User: How can a nanobody grip a patch of strands and loops that mixes charges, aromatic rings and exposed backbone? The target is an NTP pyrophosphohydrolase.

Target: MTTPTHIVQLNGFARSPLVDVARPYEDQIRFSVRRMDGAKLWAYSLWRAPDGADLLAEIPFSEEYIQCAGDAEGVTVEVRVVDEAGTAHQYTVGKPTGGDDAEPTETIRWDEGRHSTKVHPHEVFSLDEAADLFVAYYRDNHVPSDHTLREI

Starting nanobody: QVQLVESGGGLVQAGGSLRLSCAASERGVRIYGMGWFRQAPGKEREFVAAIFFFGGIIDYADSVKGRFTISRDNNKNTISLQMNSLKPEDTAVYYCAASTSMGSVTSPSDFPHWGQGTQVTVSS

The two are predicted to dock like this:
Amino acid sequence: MTTPTHIVQLNGFARSPLVDVARPYEDQIRFSVRRMDGAKLWAYSLWRAPDGADLLAEIPFSEEYIQCAGDAEGVTVEVRVVDEAGTAHQYTVGKPTGGDDAEPTETIRWDEGRHSTKVHPHEVFSLDEAADLFVAYYRDNHVPSDHTLREI
Amino acid sequence: QVQLVESGGGLVQAGGSLRLSCAASERGVRIYGMGWFRQAPGKEREFVAAIFFFGGIIDYADSVKGRFTISRDNNKNTISLQMNSLKPEDTAVYYCAASTSMGSVTSPSDFPHWGQGTQVTVSS
């Protein structure tokens, strides 16, 4: 068994290491994401552990993560990466078939409608599609290269 | 790469007013909200007020409702806290904080970016 490499958070609850021992990380991620109803659970986040971190000792802040918010009607996904120069970049993630230069027309709402954001149609994910992105992020610390990234 | 700079603290008599300001500069990160926390000597940091940028939601701690007003300049990451009817128990270091979380949070542990703090002292 390897040392935990990622930190998970549901809504604004306590952050904890994602421990892939008794249940595979894929099952844990999908179970959490598919429970998002926009009311009791509306946000899911996965952070890459900083180099050298011992997540069993303490849970540090991380500059690199993937997060999502929404419900079964639509989920927005953001990813934050740090480049070789140490500069962070944050993106709204979109499906491979997108690329419209028009104004974002879709509204994603969460926390019982207390929060919302506007995204392009190809940036609206189902819960299952969002979970796929989180599984890929756990594995590779990146979303699949065929997805679009719109810098924030 | 979020920097937060507070200003406006000071000494005031009970019943008086102060206005705190906080300017955030950010690079490569979306701030989803900003807020104020305070810490009196020997106590834990406690939530005072927050404004969440998407949806325009404002939350206050019960102890300051009706006396304090948080506001945001829509074209800038600058928030203000107007503090009226100040009481000696409002004496604390006031911290500006920023959140990059899509979750709605009021716990200090969920705000990764903090200013240096500004002292507010309310004399009886």

Advisor: It has to cover nonpolar surface while supplying partners for the polar groups it buries. The structures and binding effects here are computed, not measured, with each verdict reflecting how a structure prediction model rates the interface. Numbering is sequential along each chain, not an antibody scheme.

User: What does the first step, S101D+D110Y in CDR3, do?

Advisor: It is expected to reduce affinity. Originally, binder S101 grazes target Q9 and Q67, and binder D110 hydrogen-bonds to that same Q9. The mutant cannot be placed reliably, so its contacts offer no explanation.

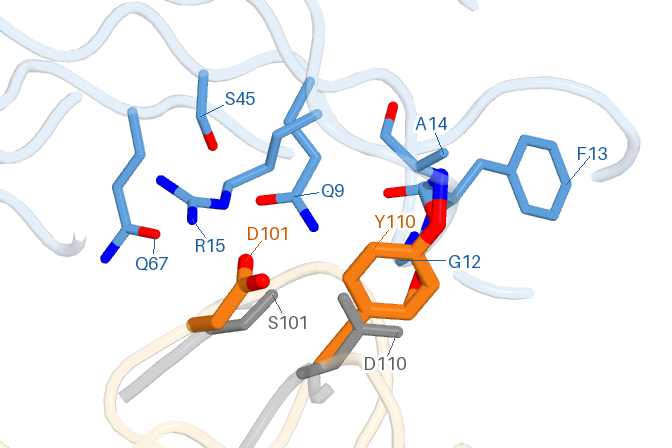
S101D+D110Y near target Q9 and Q67, with old side chains gray, new ones orange and target residues blue. Only one of the repeated predictions is pictured each time, with dashes for its possible hydrogen bonds; some don't hold up in repeat predictions, and the text doesn't count them.

User: And Y32N+V105F?

Advisor: Predicted binding is far weaker. Y32 in CDR1 hydrogen-bonds to target E78 and lies against target W110, while V105 in CDR3 only brushes target G12. Losing the tyrosine may be the larger cost, but no dependable pose emerges.

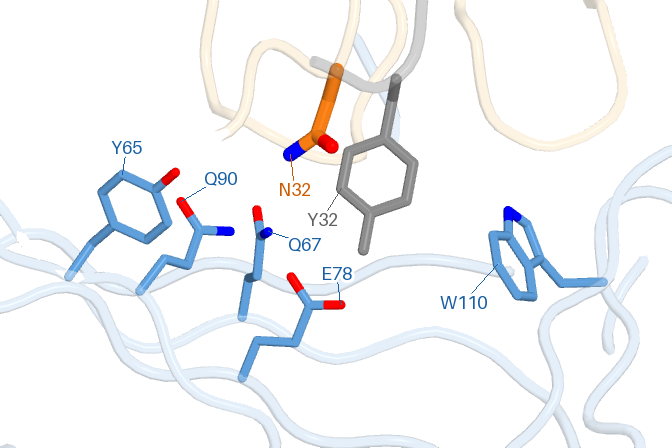
Y32N beside target E78 and W110.

User: What about G28N+F54Y?

Advisor: This ranks far better and becomes the baseline. N28 in CDR1 keeps the backbone hydrogen bond to target R80, and its amide reaches the backbone of target A88. Y54 in CDR2 keeps its backbone bond to target H115. Elsewhere, binder Q1 and G103 gain hydrogen bonds to target E63 and G12, respectively. The extra polar pairing plausibly helps, though neither mutation is tested alone.

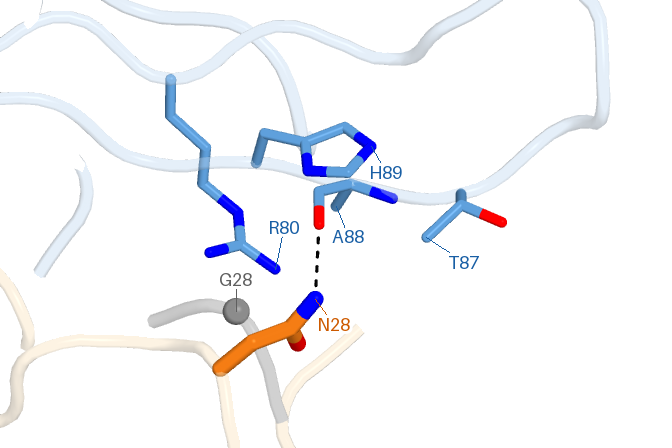
G28N with target R80 and A88.

User: How does V105R+D110L fare on that baseline?

Advisor: It is expected to enhance affinity, and both mutations are carried forward. Where V105 merely skims target W42, R105 rests against it and forms a salt bridge with target D111, despite the nearby positive charge of target R114. L110 sits against target G12, which the aspartate hardly reaches. Arginine seems to suit an aromatic ring beside an acid.

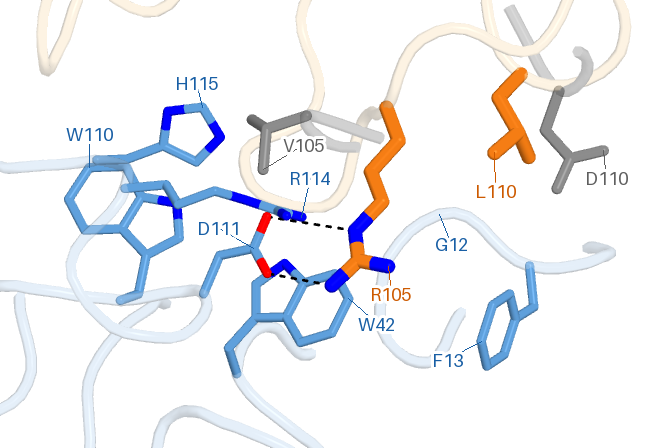
V105R+D110L among target G12, W42, D111 and R114.

User: V29T+G103D?

Advisor: The pair is computed to be unfavorable. Binder position 29 leaves target R80. G103 in CDR3 pairs backbone to backbone with target G12, whereas D103 meets target Q9 and W47 and forms a salt bridge with target R15. These contacts belong to a different pose, so they do not simply add to the old ones.

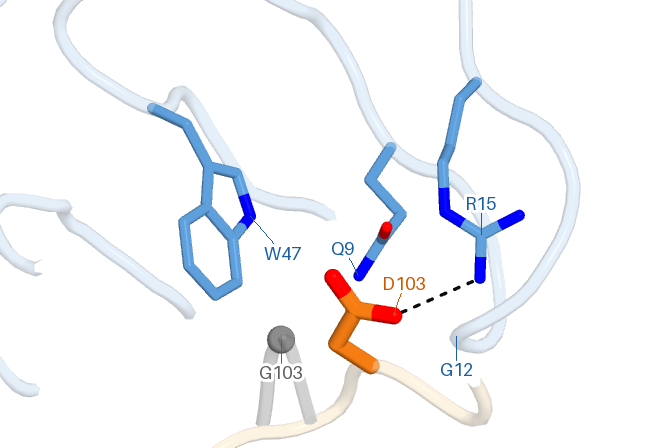
G103D near target G12, R15 and W47, with the old binder overlaid on the new pose.

User: What if the step is V29T+S107E?

Advisor: Predicted binding is weaker. T29 replaces valine's packing against target R80 with a hydrogen bond, and binder position 107 has no lasting contact either way. Binder R30 also loses its packing against target E78, so a nonpolar residue at 29 may help seat CDR1.

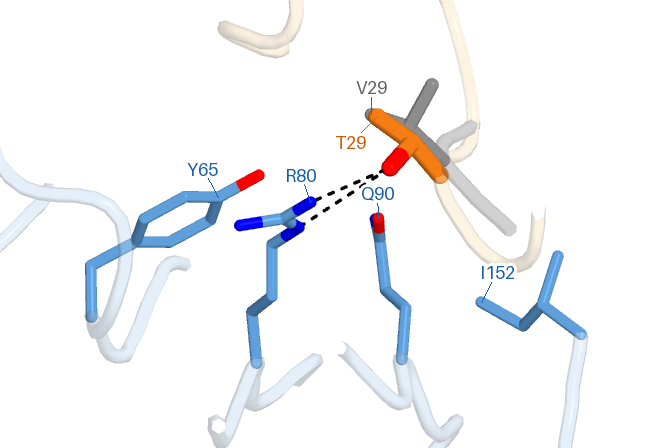
V29T beside target R80.

User: Y54R+L110D?

Advisor: That is predicted to destabilize the complex greatly. The backbone of baseline Y54 bonds to target H115 and S116, but R54 only grazes target T117. Binder D110 loses leucine's contact with target G12, and the pose shifts. Two separate footholds go, and either could matter.

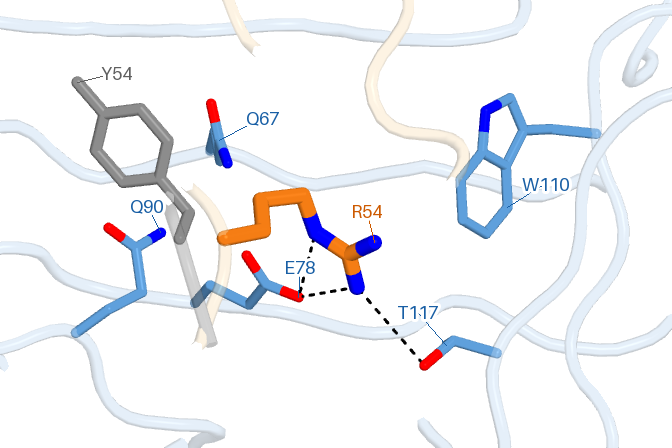
Y54R near target W110 and T117, with the old binder overlaid on the new pose.

User: And R105S+L110D?

Advisor: It ranks far worse. Both new residues touch target F13, and binder D110 bonds to the backbone of target A14. That apparently cannot replace arginine's contacts with target W42 and D111. The baseline's salt bridge from binder E26 to target R80 also disappears.

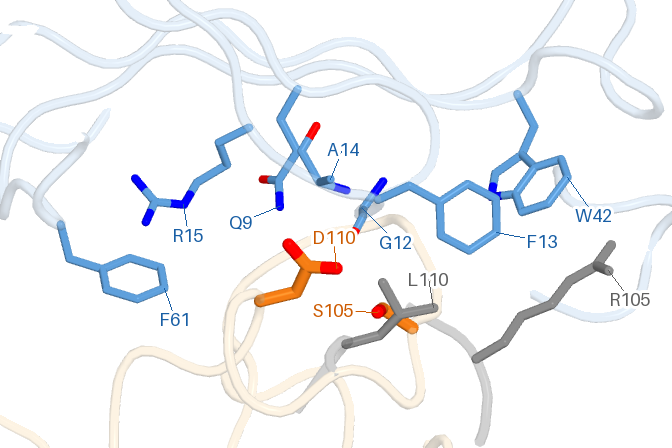
R105S+L110D with target F13, A14 and W42.

User: What happens with S101I+G103D?

Advisor: Affinity is expected to fall sharply. Binder I101 stays marginal, like the serine. D103 hydrogen-bonds to target Q9 and the G12 backbone, but glycine's backbone-to-backbone pairing goes, as does the binder's E26 salt bridge. Glycine may permit a loop shape for which side-chain contacts cannot compensate.

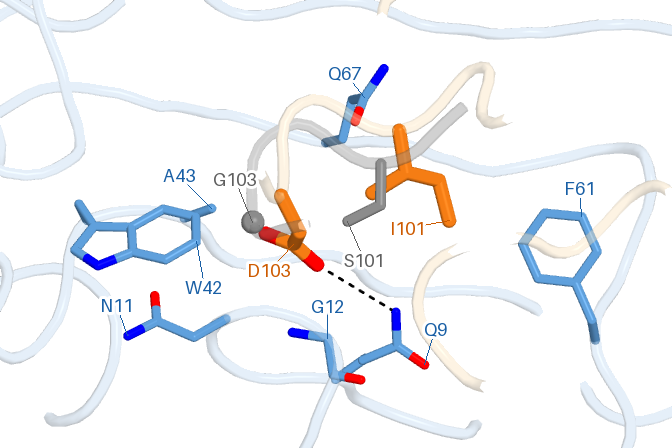
S101I+G103D near target Q9, G12 and Q67.

User: Y32W+H113Q?

Advisor: This is computed to be strongly unfavorable. Binder W32 still lies against target E78 and W110, but lacks the hydrogen bond that tyrosine gives the acid. In CDR3, Q113 loses histidine's contact with target F61. An aromatic ring alone may be insufficient at 32, although either mutation could be responsible.

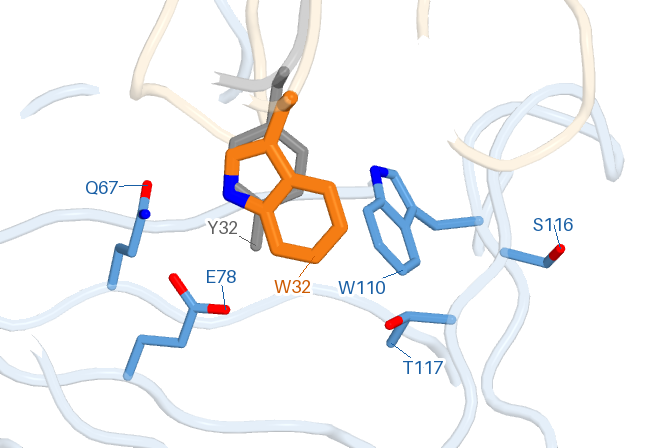
Y32W among target E78, W110 and T117.

User: How about R30Y+S101I?

Advisor: Predicted binding is much weaker. R30 in CDR1 forms a salt bridge with target E78, leans on target I152 and bonds through its backbone to target Q90. Tyrosine retains only the I152 contact, while binder I101 meets target Y65 in a shifted pose. The lost charge pairing is a likely contributor.

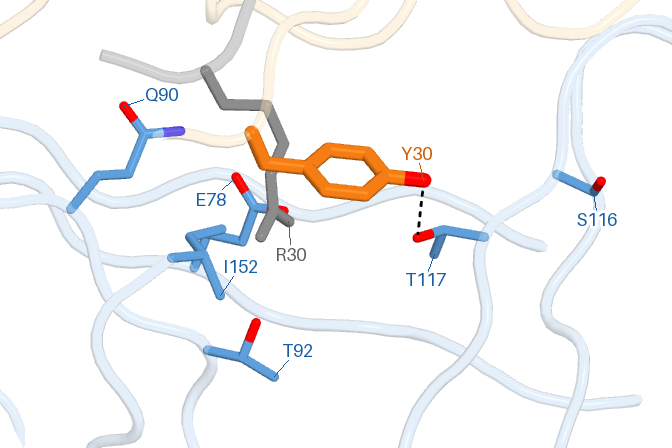
R30Y with target E78, Q90 and I152.

User: V29M+Y32R?

Advisor: The design ranks far worse. Binder M29 maintains contact with target R80. R32 gains a salt bridge to target E78 but gives up tyrosine's packing there and against target W110, suggesting that charge is a poor substitute for the ring.

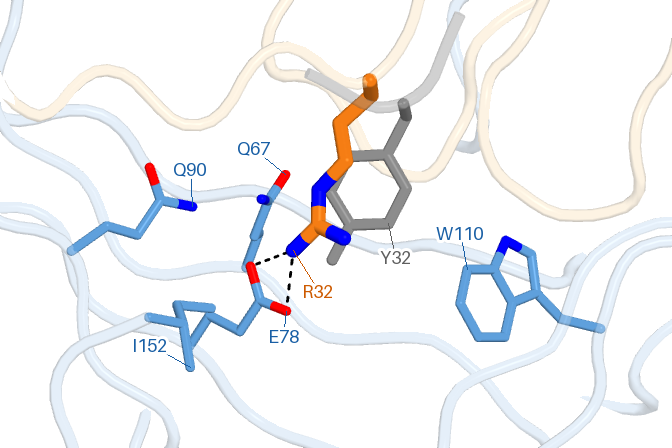
Y32R beside target E78 and W110.

User: What does R105I+L110I do?

Advisor: It is predicted to destabilize the complex. Binder I110 still covers target G12 and adds F13, but I105 finds no consistent partner. The simplest reading is that isoleucine lacks the reach and charge to engage target W42 and D111.

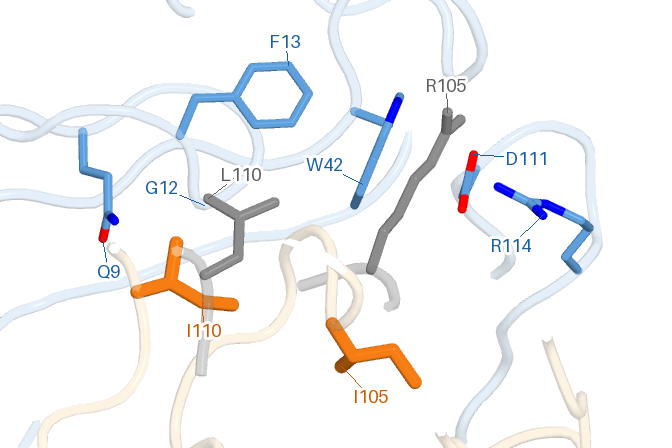
R105I+L110I near target G12, F13, W42 and D111.

User: I57R+G103Q?

Advisor: These are expected to reduce affinity substantially. I57 in CDR2 rests against target R114, whereas R57 ends up near target R15, a like charge, in a different pose. Binder Q103 trades the pairing with target G12 for contacts with target R15, W47 and S62. Charge repulsion, the loss of glycine or both could drive the rearrangement.

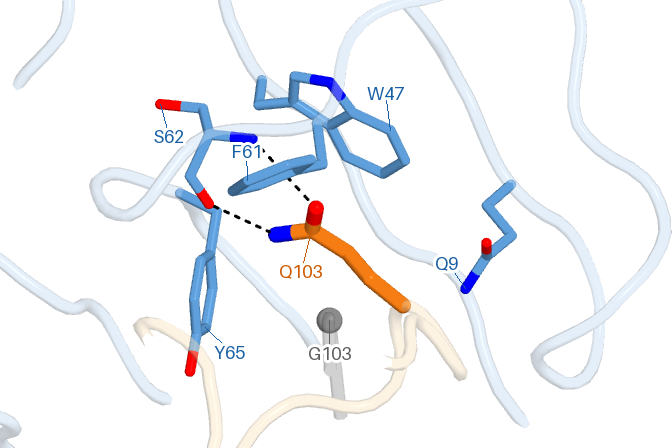
G103Q near target W47 and S62, with the old binder overlaid on the new pose.

User: And R30N+F52Y?

Advisor: It ranks far worse. Asparagine removes the charge that pairs with target E78, and tyrosine adds a hydroxyl to the CDR2 ring that touches target H115. The mutant's placement is too uncertain to show which matters.

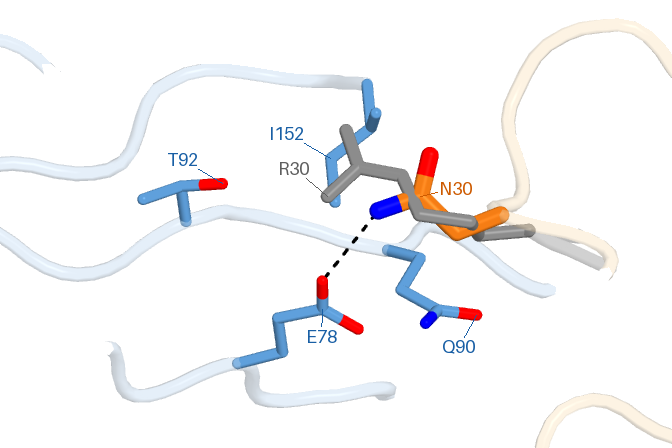
R30N with target E78 and I152.

User: What about R30S+Y54S?

Advisor: Predicted binding is far weaker. Binder S30 only skims target E78, Q90 and I152, with no salt bridge. S54 still touches target H115 and S116, but through altered hydrogen bonding, and binder G103 loses its bond to target G12. This fits a need for arginine at 30, although that position is never changed alone.

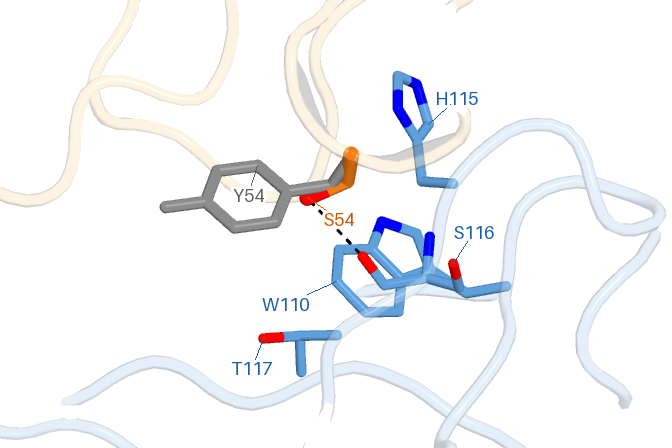
Y54S beside target H115 and S116.

User: Which design comes out best overall?

Advisor: The one carrying G28N+F54Y+V105R+D110L. It ranks far better than the start, and its interface is predicted with moderate confidence.

Its sequence: QVQLVESGGGLVQAGGSLRLSCAASERNVRIYGMGWFRQAPGKEREFVAAIFFYGGIIDYADSVKGRFTISRDNNKNTISLQMNSLKPEDTAVYYCAASTSMGSRTSPSLFPHWGQGTQVTVSS

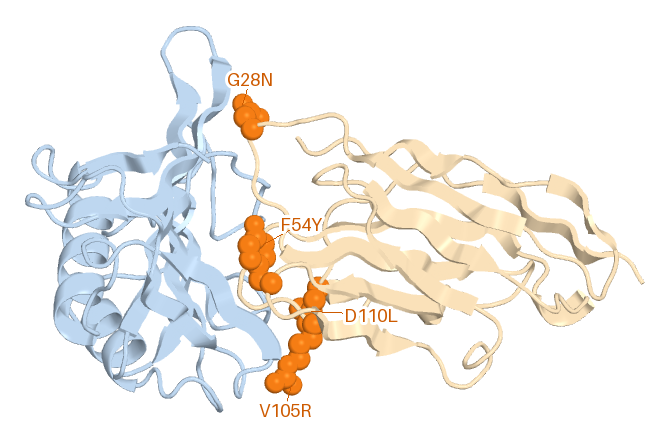
The final complex, with the target pale blue, the binder pale orange and the mutated side chains as orange spheres.

User: So what does this target want from a binder?

Advisor: Paired mutations leave individual roles tentative, but in CDR1 the predictions favor a long cation at 30 and tyrosine at 32, both engaging target E78, with the ring also covering target W110. Nearby, they favor valine at 29 against target R80 and an amide at 28 for the backbone of target A88.

In CDR2, the favored design has aromatics at 52 and 54 along target H115 and S116, and a nonpolar residue at 57 against target R114. In CDR3, it has glycine at 103 and leucine at 110 for target G12, arginine at 105 for target W42 and D111, and histidine at 113 for target F61. Binder M102 nestles among target Q67, E78 and W110, but no step tests it.

The predictions argue against removing either arginine, adding a side chain at 103, or accepting a new salt bridge at the expense of existing packing and backbone pairing.